Interviewer: The target is a bacterial peptidyl-prolyl cis-trans isomerase, and the binder is a nanobody, numbered sequentially along its chain.

Target: MKKHIFLTALFALIFSLFSHATNVILHTNQGDIVIELDEKNAPISSQNFLQYSQSGFYNGTIFHRVIDGFMIQGGGFSSGMQKKTTHDPIKNEANNGLKNIAGSVAMARTADPHSATSQFFINLVDNTFLNHTAETEQGWGYAVFGKVVEGMDIVNKIAKVQTGRQGFHRDVPK

Starting nanobody: QVQLVESGGGLVQAEGSLRLSCLVSGDVSLIFFMGWYRQAPGKQREFVARIDSDGSTNYADSVRGRFTISKDNSKKTLYLQMGSLQPEDTAVYYCRLVSLSDYWGQGTQVTVSS

Backbone model:
């Protein structure tokens, strides 16, 4: 009886150590960027990003806002700065404990904390002022949902472009 | 409207120092950071330094240890103290305020002679 309880607890512990991470490849004209999604800590934002990726929504979009020393932002505009129609906004997950550090990927939004749709950004440096501090307009922060695991050199190359219009498309690893 | 006005540029000999100022007028909500960028002749504009709304600072590697960014909120002024200046630091220096929108100053020329 006691041995049965111990084996059950051990099996549950072993099962909880096994995790899968979903990777998304951004094919840009500067090279490939591989993003690992944090579906455990940012399930809403990760699923949202995957749905846009799998539908082909990001194909032909550009990094329309590039700020050297801060971040690169894309996923909302095609070339020629044509804004694409999005689905409804998602809840802000910035209170998930993930930090806006160099290489992290987060949801862009308007001043309304719960307004993120398709746009995302890649942090070039640690941007602690973007982190969640309180459930207020000033303190909600920006929801990290992934990180660059390959191609940070490509991200840095894009950051040096004076006008950050880059064509790209998504491919979800099979 | 938001305006950024730089001052303090000029001609200085190598190893010299300058202090740039940027006066902010107008109201801006949700300021992420203020910073300095520079553009040398024939080159792209590049990041130099920034100070975040929480007071954290970041520097380009080329200026780390030589330049110091600071702000005085009561005077609505951003500063860049530039030390150990080299001819490679010659550029137009621009003040930038980053929020949901981007604001730029007109720039101030810094020329470092050998």
């Amino acid at each position: 009886m006691k041995k049965h309880i111990f084996l059950t607890a051990l099996f549950a512990l072993i099962f909880s150590l096994f995790s899968h991470a979903t990777n998304v490849i951004l094919h840009t004209n500067q090279g490939d960027i591989v993003i690992e999604l944090d579906e455990k800590n940012a399930p809403i934002s990760s699923q949202n990003f995957l749905q846009y990726s799998q539908s082909g929504f990001y194909n032909g979009t550009i990094f329309h806002r590039v700020i050297d020393g801060f971040m690169i932002q894309g996923g909302g505009f095609s070339s020629g700065m044509q804004k694409k129609t999005t689905h409804d906004p998602i809840k802000n997950e910035a209170n998930n404990g993930l930090k806006n550090i160099a290489g992290s990927v987060a949801m862009a939004r308007t001043a309304d904390p719960h307004s993120a749709t398709s746009q995302f950004f890649i942090n070039l440096v640690d941007n602690t002022f973007l982190n969640h501090t309180a459930e207020t307009e000033q303190g909600w922060g920006y929801a990290v949902f992934g990180k660059v695991v390959e191609g940070m050199d490509i991200v840095n190359k894009i950051a040096k472009v004076q006008t950050g219009r880059q064509g790209f498309h998504r491919d979800v690893p099979k | 409207q938001v305006q950024l006005v730089e001052s303090g540029g000029g001609l200085v000999q190598a190893e010299g120092s300058l202090r740039l100022s940027c006066l902010v007028s107008g109201d801006v909500s949700l300021i992420f950071f203020m910073g300095w960028y520079r553009q040398a002749p024939g080159k792209q504009r590049e990041f130099v330094a920034r100070i975040d709304s929480d007071g954290s600072t970041n520097y380009a590697d080329s200026v780390r240890g030589r330049f110091t960014i600071s702000k005085d909120n009561s005077k609505k002024t951003l500063y860049l103290q530039m030390g150990s200046l080299q001819p490679e630091d010659t550029a137009v220096y621009y003040c930038r305020l980053v929020s949901l929108s981007d604001y730029w100053g007109q720039g101030t020329q810094v020329t470092v002679s050998s």

Where is the site?

Designer: It spans the target's strand residues Arg65, Ile67 and Phe70, helical Phe129, and loop residues including Asp68, Gly69, Asn127 and Gln138. All structures and binding effects here are computed and would need confirming by experiment.

Interviewer: In the binder's CDR1, Phe33 rests against target Phe70 and Phe129. Does glycine in its place favour binding?

Designer: It strongly disfavours predicted binding. No reliable pose emerges, probably because glycine leaves a hole in an aromatic cluster.

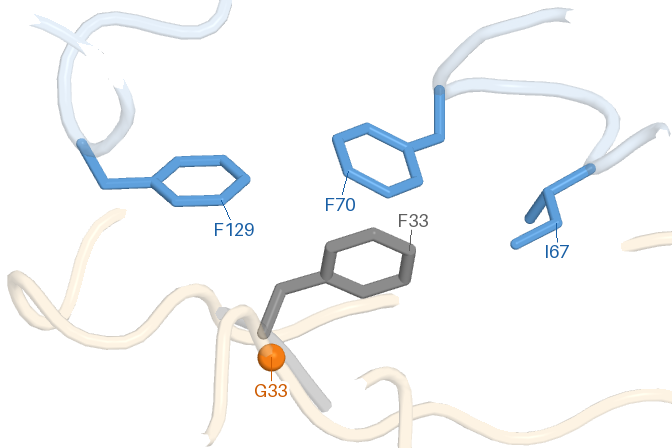
Glycine in place of Phe33 near target Ile67, Phe70 and Phe129, with the old side chain gray, the new orange and the target blue. Only one of the repeated predictions is pictured each time, with dashes for its possible hydrogen bonds; the text goes by what most predictions agree on, which may be fewer bonds.

Interviewer: In CDR2, Asp52 touches target Phe129, and Asn58 grazes target Val125 and Asp126. Where does a mutant with asparagine at 52 and tyrosine at 58 stand?

Designer: Ahead in predicted binding, so it becomes the baseline, our best design so far. Asn52 keeps the Phe129 contact, while Tyr58 finds no steady partner here. A neutral amide may suit that ring better than a charge, but the swaps can't be separated.

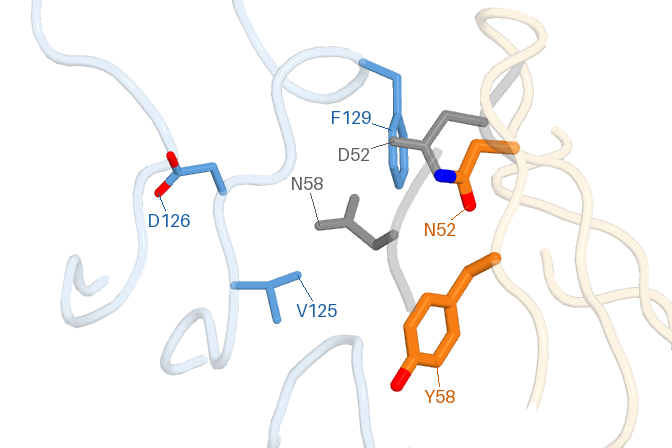
Asparagine at 52 and tyrosine at 58, with target Val125, Asp126 and Phe129.

Interviewer: Phe32 contacts target Phe70, Phe129, Leu130 and Tyr142, while Ser53 brushes Phe129. Does methionine at 32 with phenylalanine at 53 hurt or help?

Designer: It helps predicted binding, and both swaps carry forward. Met32 retains only Tyr142, but Phe53 meets Phe129 and Gln138, plausibly burying more surface. Framework Tyr37 and Phe47 gain hydrogen bonds to target Asp68, while Asp54 loses its bond to target Thr128.

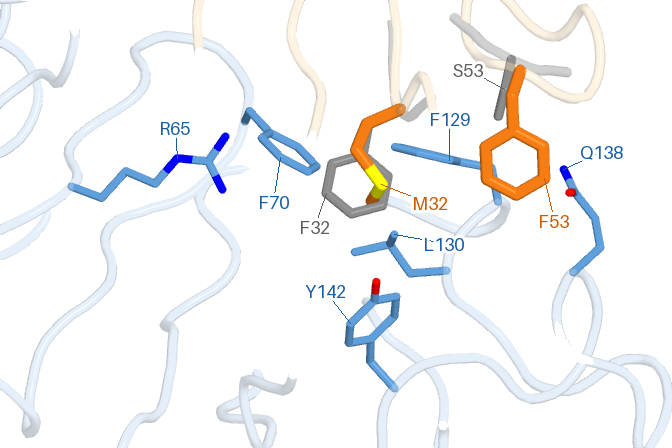
Methionine at 32 and phenylalanine at 53, with target Phe70, Phe129, Gln138 and Tyr142.

Interviewer: Ser101 in CDR3 has no steady target contact. Is threonine in its place worse?

Designer: No, it is predicted to be about equivalent, and serine stays. Threonine finds no partner either.

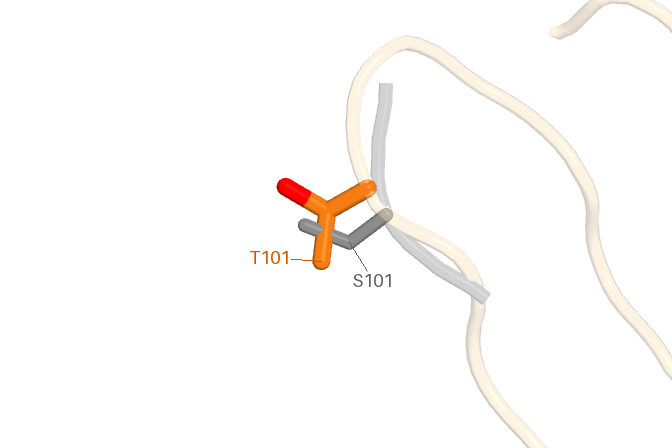
Threonine in place of Ser101, with no target residue close enough to draw.

Interviewer: Asp54 lies against target Phe129. Does phenylalanine there favour binding?

Designer: It heavily disfavours modelled binding. The ring reaches target Thr128 and Phe129, but the pose shifts, and Tyr37 and Phe47 lose their bonds to Asp68. Local packing seems to come at the framework's expense.

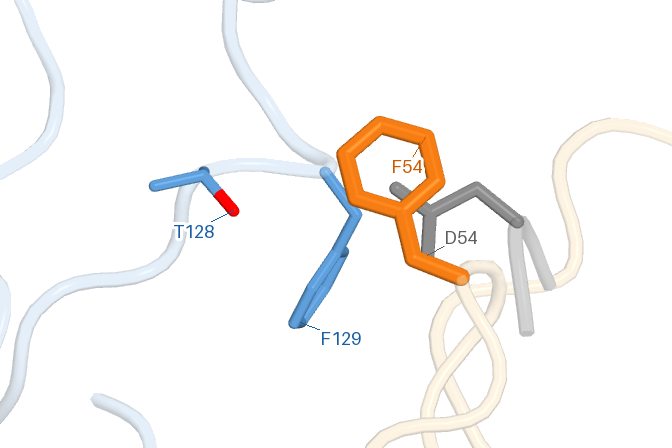
Phenylalanine in place of Asp54, with target Thr128 and Phe129.

Interviewer: Leu30 touches target Ala111, and Asn52 touches target Phe129. Where does asparagine at 30 with isoleucine at 52 stand?

Designer: Far behind the baseline in predicted binding. Asn30 only skims the target. Ile52 still meets Phe129, but Arg50 loses its hydrogen bond to target Asn127, and Tyr58 loses a contact it now has with target Val125. Branched isoleucine may disturb CDR2, though neither swap is isolated.

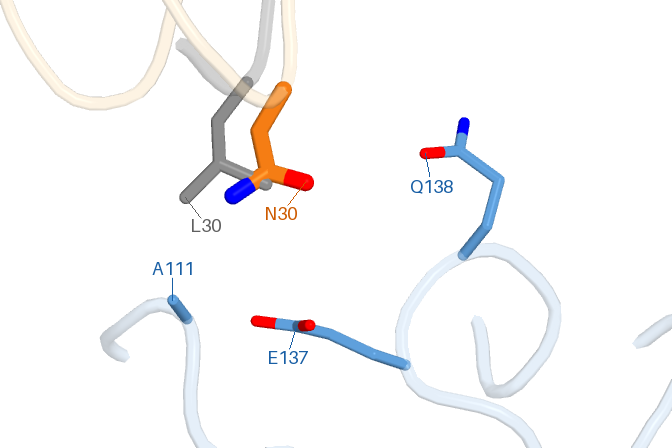
Asparagine in place of Leu30, with target Ala111, Glu137 and Gln138.

Interviewer: Asn52 and Phe53 flank target Phe129, with Phe53 also reaching Gln138. Does phenylalanine at 52 with leucine at 53 hurt or help?

Designer: It hurts predicted binding badly. Phe52 keeps the contact, Leu53 hardly reaches Phe129, and the pose shifts, breaking the framework's bonds to target Asp68. The ring apparently fits better at 53 than at 52.

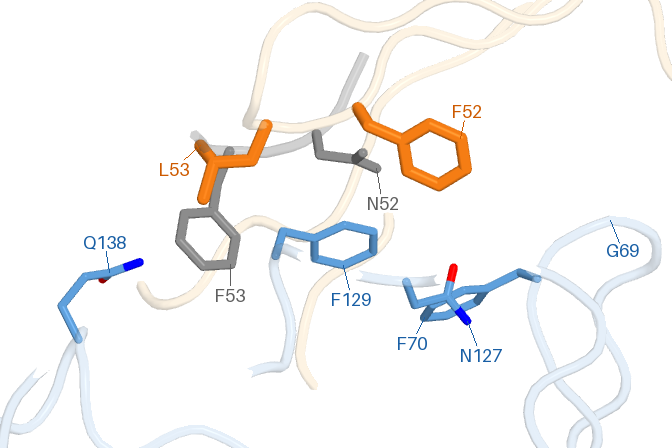
Phenylalanine at 52 and leucine at 53, with target Phe70, Phe129 and Gln138.

Interviewer: Target Arg65 hydrogen-bonds to Ser99's backbone and forms a salt bridge with Asp102. Is glutamate at 99 with tryptophan at 102 worse?

Designer: Yes, far worse in the prediction. The backbone bond survives, but Trp102 merely leans on Arg65. Losing the charge pair is a likely cost, and Glu99 doesn't replace it.

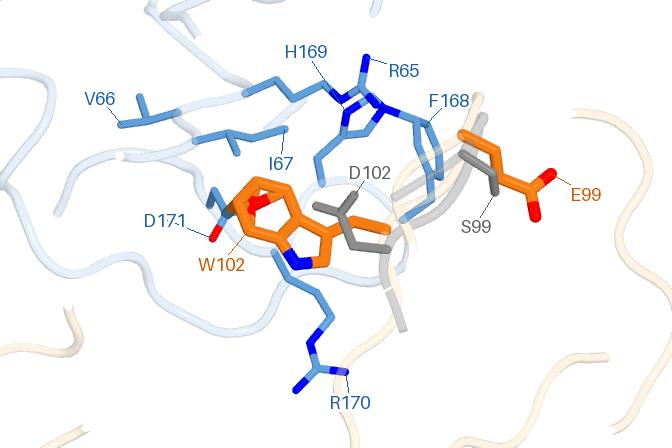
Glutamate at 99 and tryptophan at 102, with target Arg65, Ile67 and Arg170.

Interviewer: Val98 sits against target Ile67, and Asn52 against target Phe129. Does glycine at 98, with aspartate restored at 52, favour binding?

Designer: It strongly disfavours predicted binding. Asp52 still touches Phe129, but Gly98 leaves Ile67, and Phe47 loses its bond to target Asp68. Lost hydrophobic packing and the returning charge could both contribute.

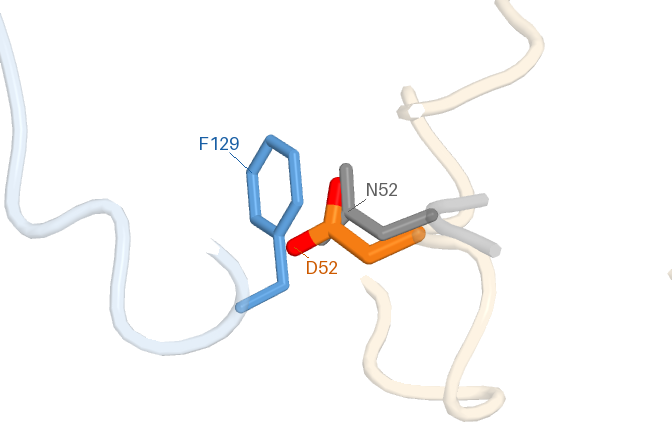
Aspartate in place of Asn52, with target Phe129.

Interviewer: Asp54 contacts target Phe129, and Tyr58 target Val125. Where does arginine at 54 with leucine at 58 stand?

Designer: Behind, by the prediction. Arg54 adds a hydrogen bond to target Thr133, but Leu58 loses Val125, Phe33 leaves target Ile67, and Phe47 leaves target Asp68. The new bond apparently can't repay those losses.

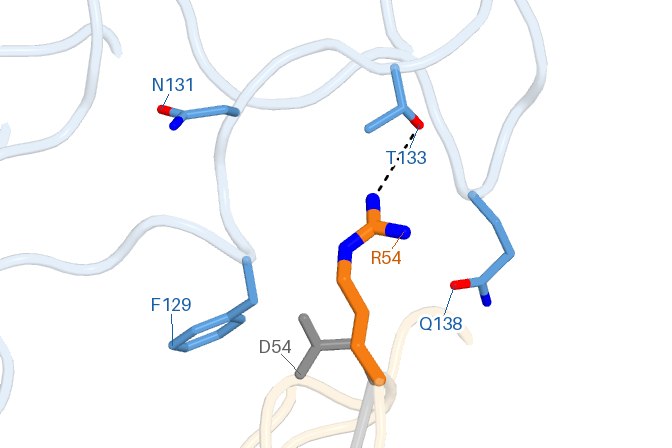
Arginine in place of Asp54, with target Phe129 and Thr133.

Interviewer: Does aspartate in place of Leu30, which touches target Ala111, hurt or help?

Designer: It helps predicted binding and joins the baseline. Asp30 only grazes Ala111, so the contacts don't explain the gain.

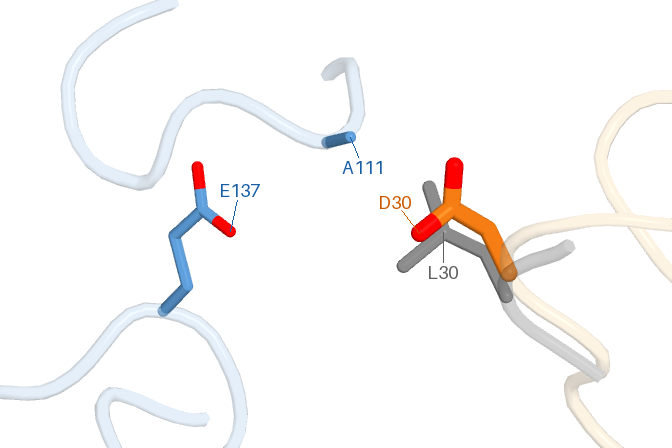
Aspartate in place of Leu30, with target Ala111 and Glu137.

Interviewer: Is glycine in place of Tyr58, which rests on target Val125, worse?

Designer: Yes, it is predicted to be worse. The contact disappears, suggesting that the ring provides useful packing, though glycine's flexibility may also matter.

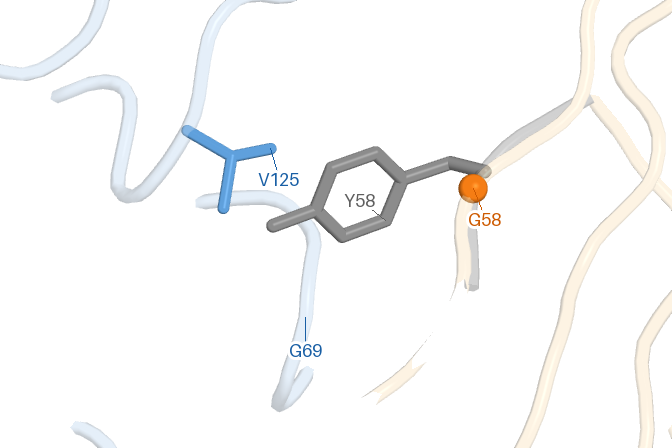
Glycine in place of Tyr58, with target Gly69 and Val125.

Interviewer: Phe33 contacts target Ile67 and Phe70, and Phe53 target Phe129 and Gln138. Does tryptophan at 33 with isoleucine at 53 favour binding?

Designer: It greatly disfavours modelled binding. Trp33 keeps its partners and adds Phe129, but Ile53 loses touch, and Tyr37 no longer presses against target Asp68. The missing ring at 53 or crowding at 33 could be responsible.

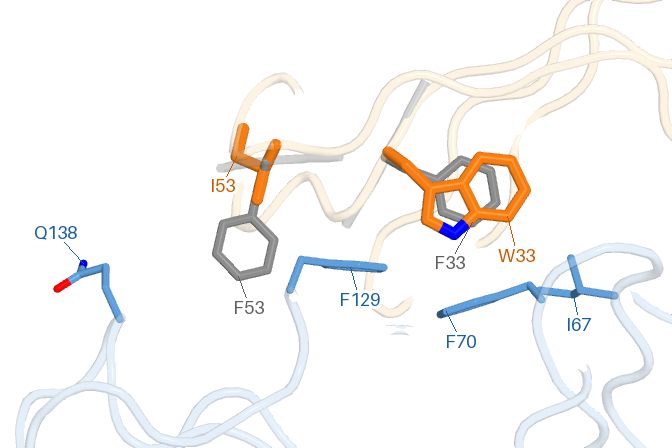
Tryptophan at 33 and isoleucine at 53, with target Ile67, Phe70, Phe129 and Gln138.

Interviewer: Arg50 hydrogen-bonds to target Asn127 and Gly69's backbone, while Arg96 lies along target Ile67. Where does lysine at 50 with leucine at 96 stand?

Designer: Behind in predicted binding. Lys50 holds only Asn127, Leu96 scarcely reaches Ile67, and the pose shifts, costing Phe47 its bond to target Asp68. Arginine's broad head probably bridges partners that lysine can't span, although both swaps may matter.

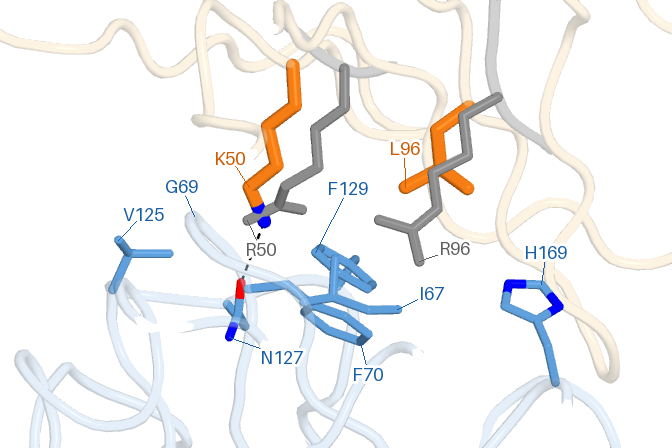
Lysine at 50 and leucine at 96, with target Ile67, Gly69 and Asn127.

Interviewer: Does tyrosine in place of Asn52, beside target Phe129, hurt or help?

Designer: It hurts predicted binding severely, leaving no dependable pose. Along with the isoleucine and phenylalanine mutants, that suggests little room for bulk at 52.

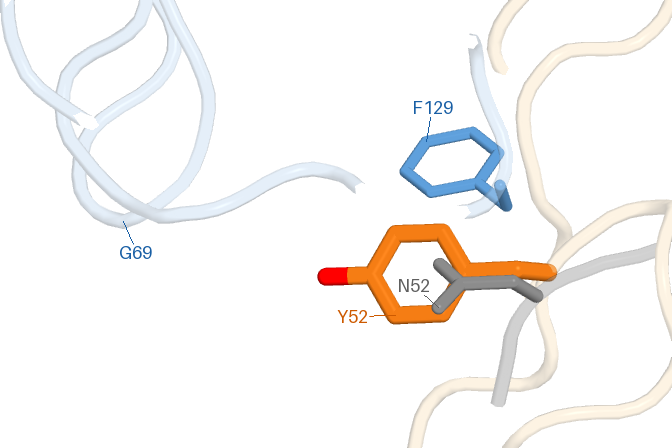
Tyrosine in place of Asn52, with target Gly69 and Phe129.

Interviewer: Which design is best overall?

Designer: The one carrying Asp30, Met32, Asn52, Phe53 and Tyr58. It has a confidently modelled interface and far better predicted binding than the start.

Final nanobody: QVQLVESGGGLVQAEGSLRLSCLVSGDVSDIMFMGWYRQAPGKQREFVARINFDGSTYYADSVRGRFTISKDNSKKTLYLQMGSLQPEDTAVYYCRLVSLSDYWGQGTQVTVSS

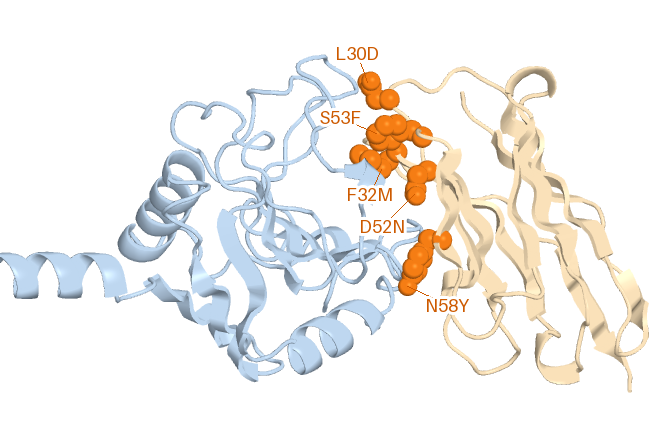
The final complex, with the target pale blue, the binder pale orange and the changed side chains as orange spheres.

Interviewer: What does this target want from a binder?

Designer: The predictions favour hydrophobic cover for target Ile67, Phe70 and Phe129, supplied by the binder's Met32, Phe33, Phe53 and Val98, with Tyr58 against target Val125. They favour polar anchors around that patch: Tyr37 and Phe47's backbone to target Asp68, Arg50 to target Gly69 and Asn127, and Ser99's backbone and Asp102 to target Arg65. Small polar residues do best at 52 and 54, and aspartate beats leucine at 30. They disfavour bulk at 52 and 54, glycine at packing positions, and new contacts that cost the framework its hold on Asp68.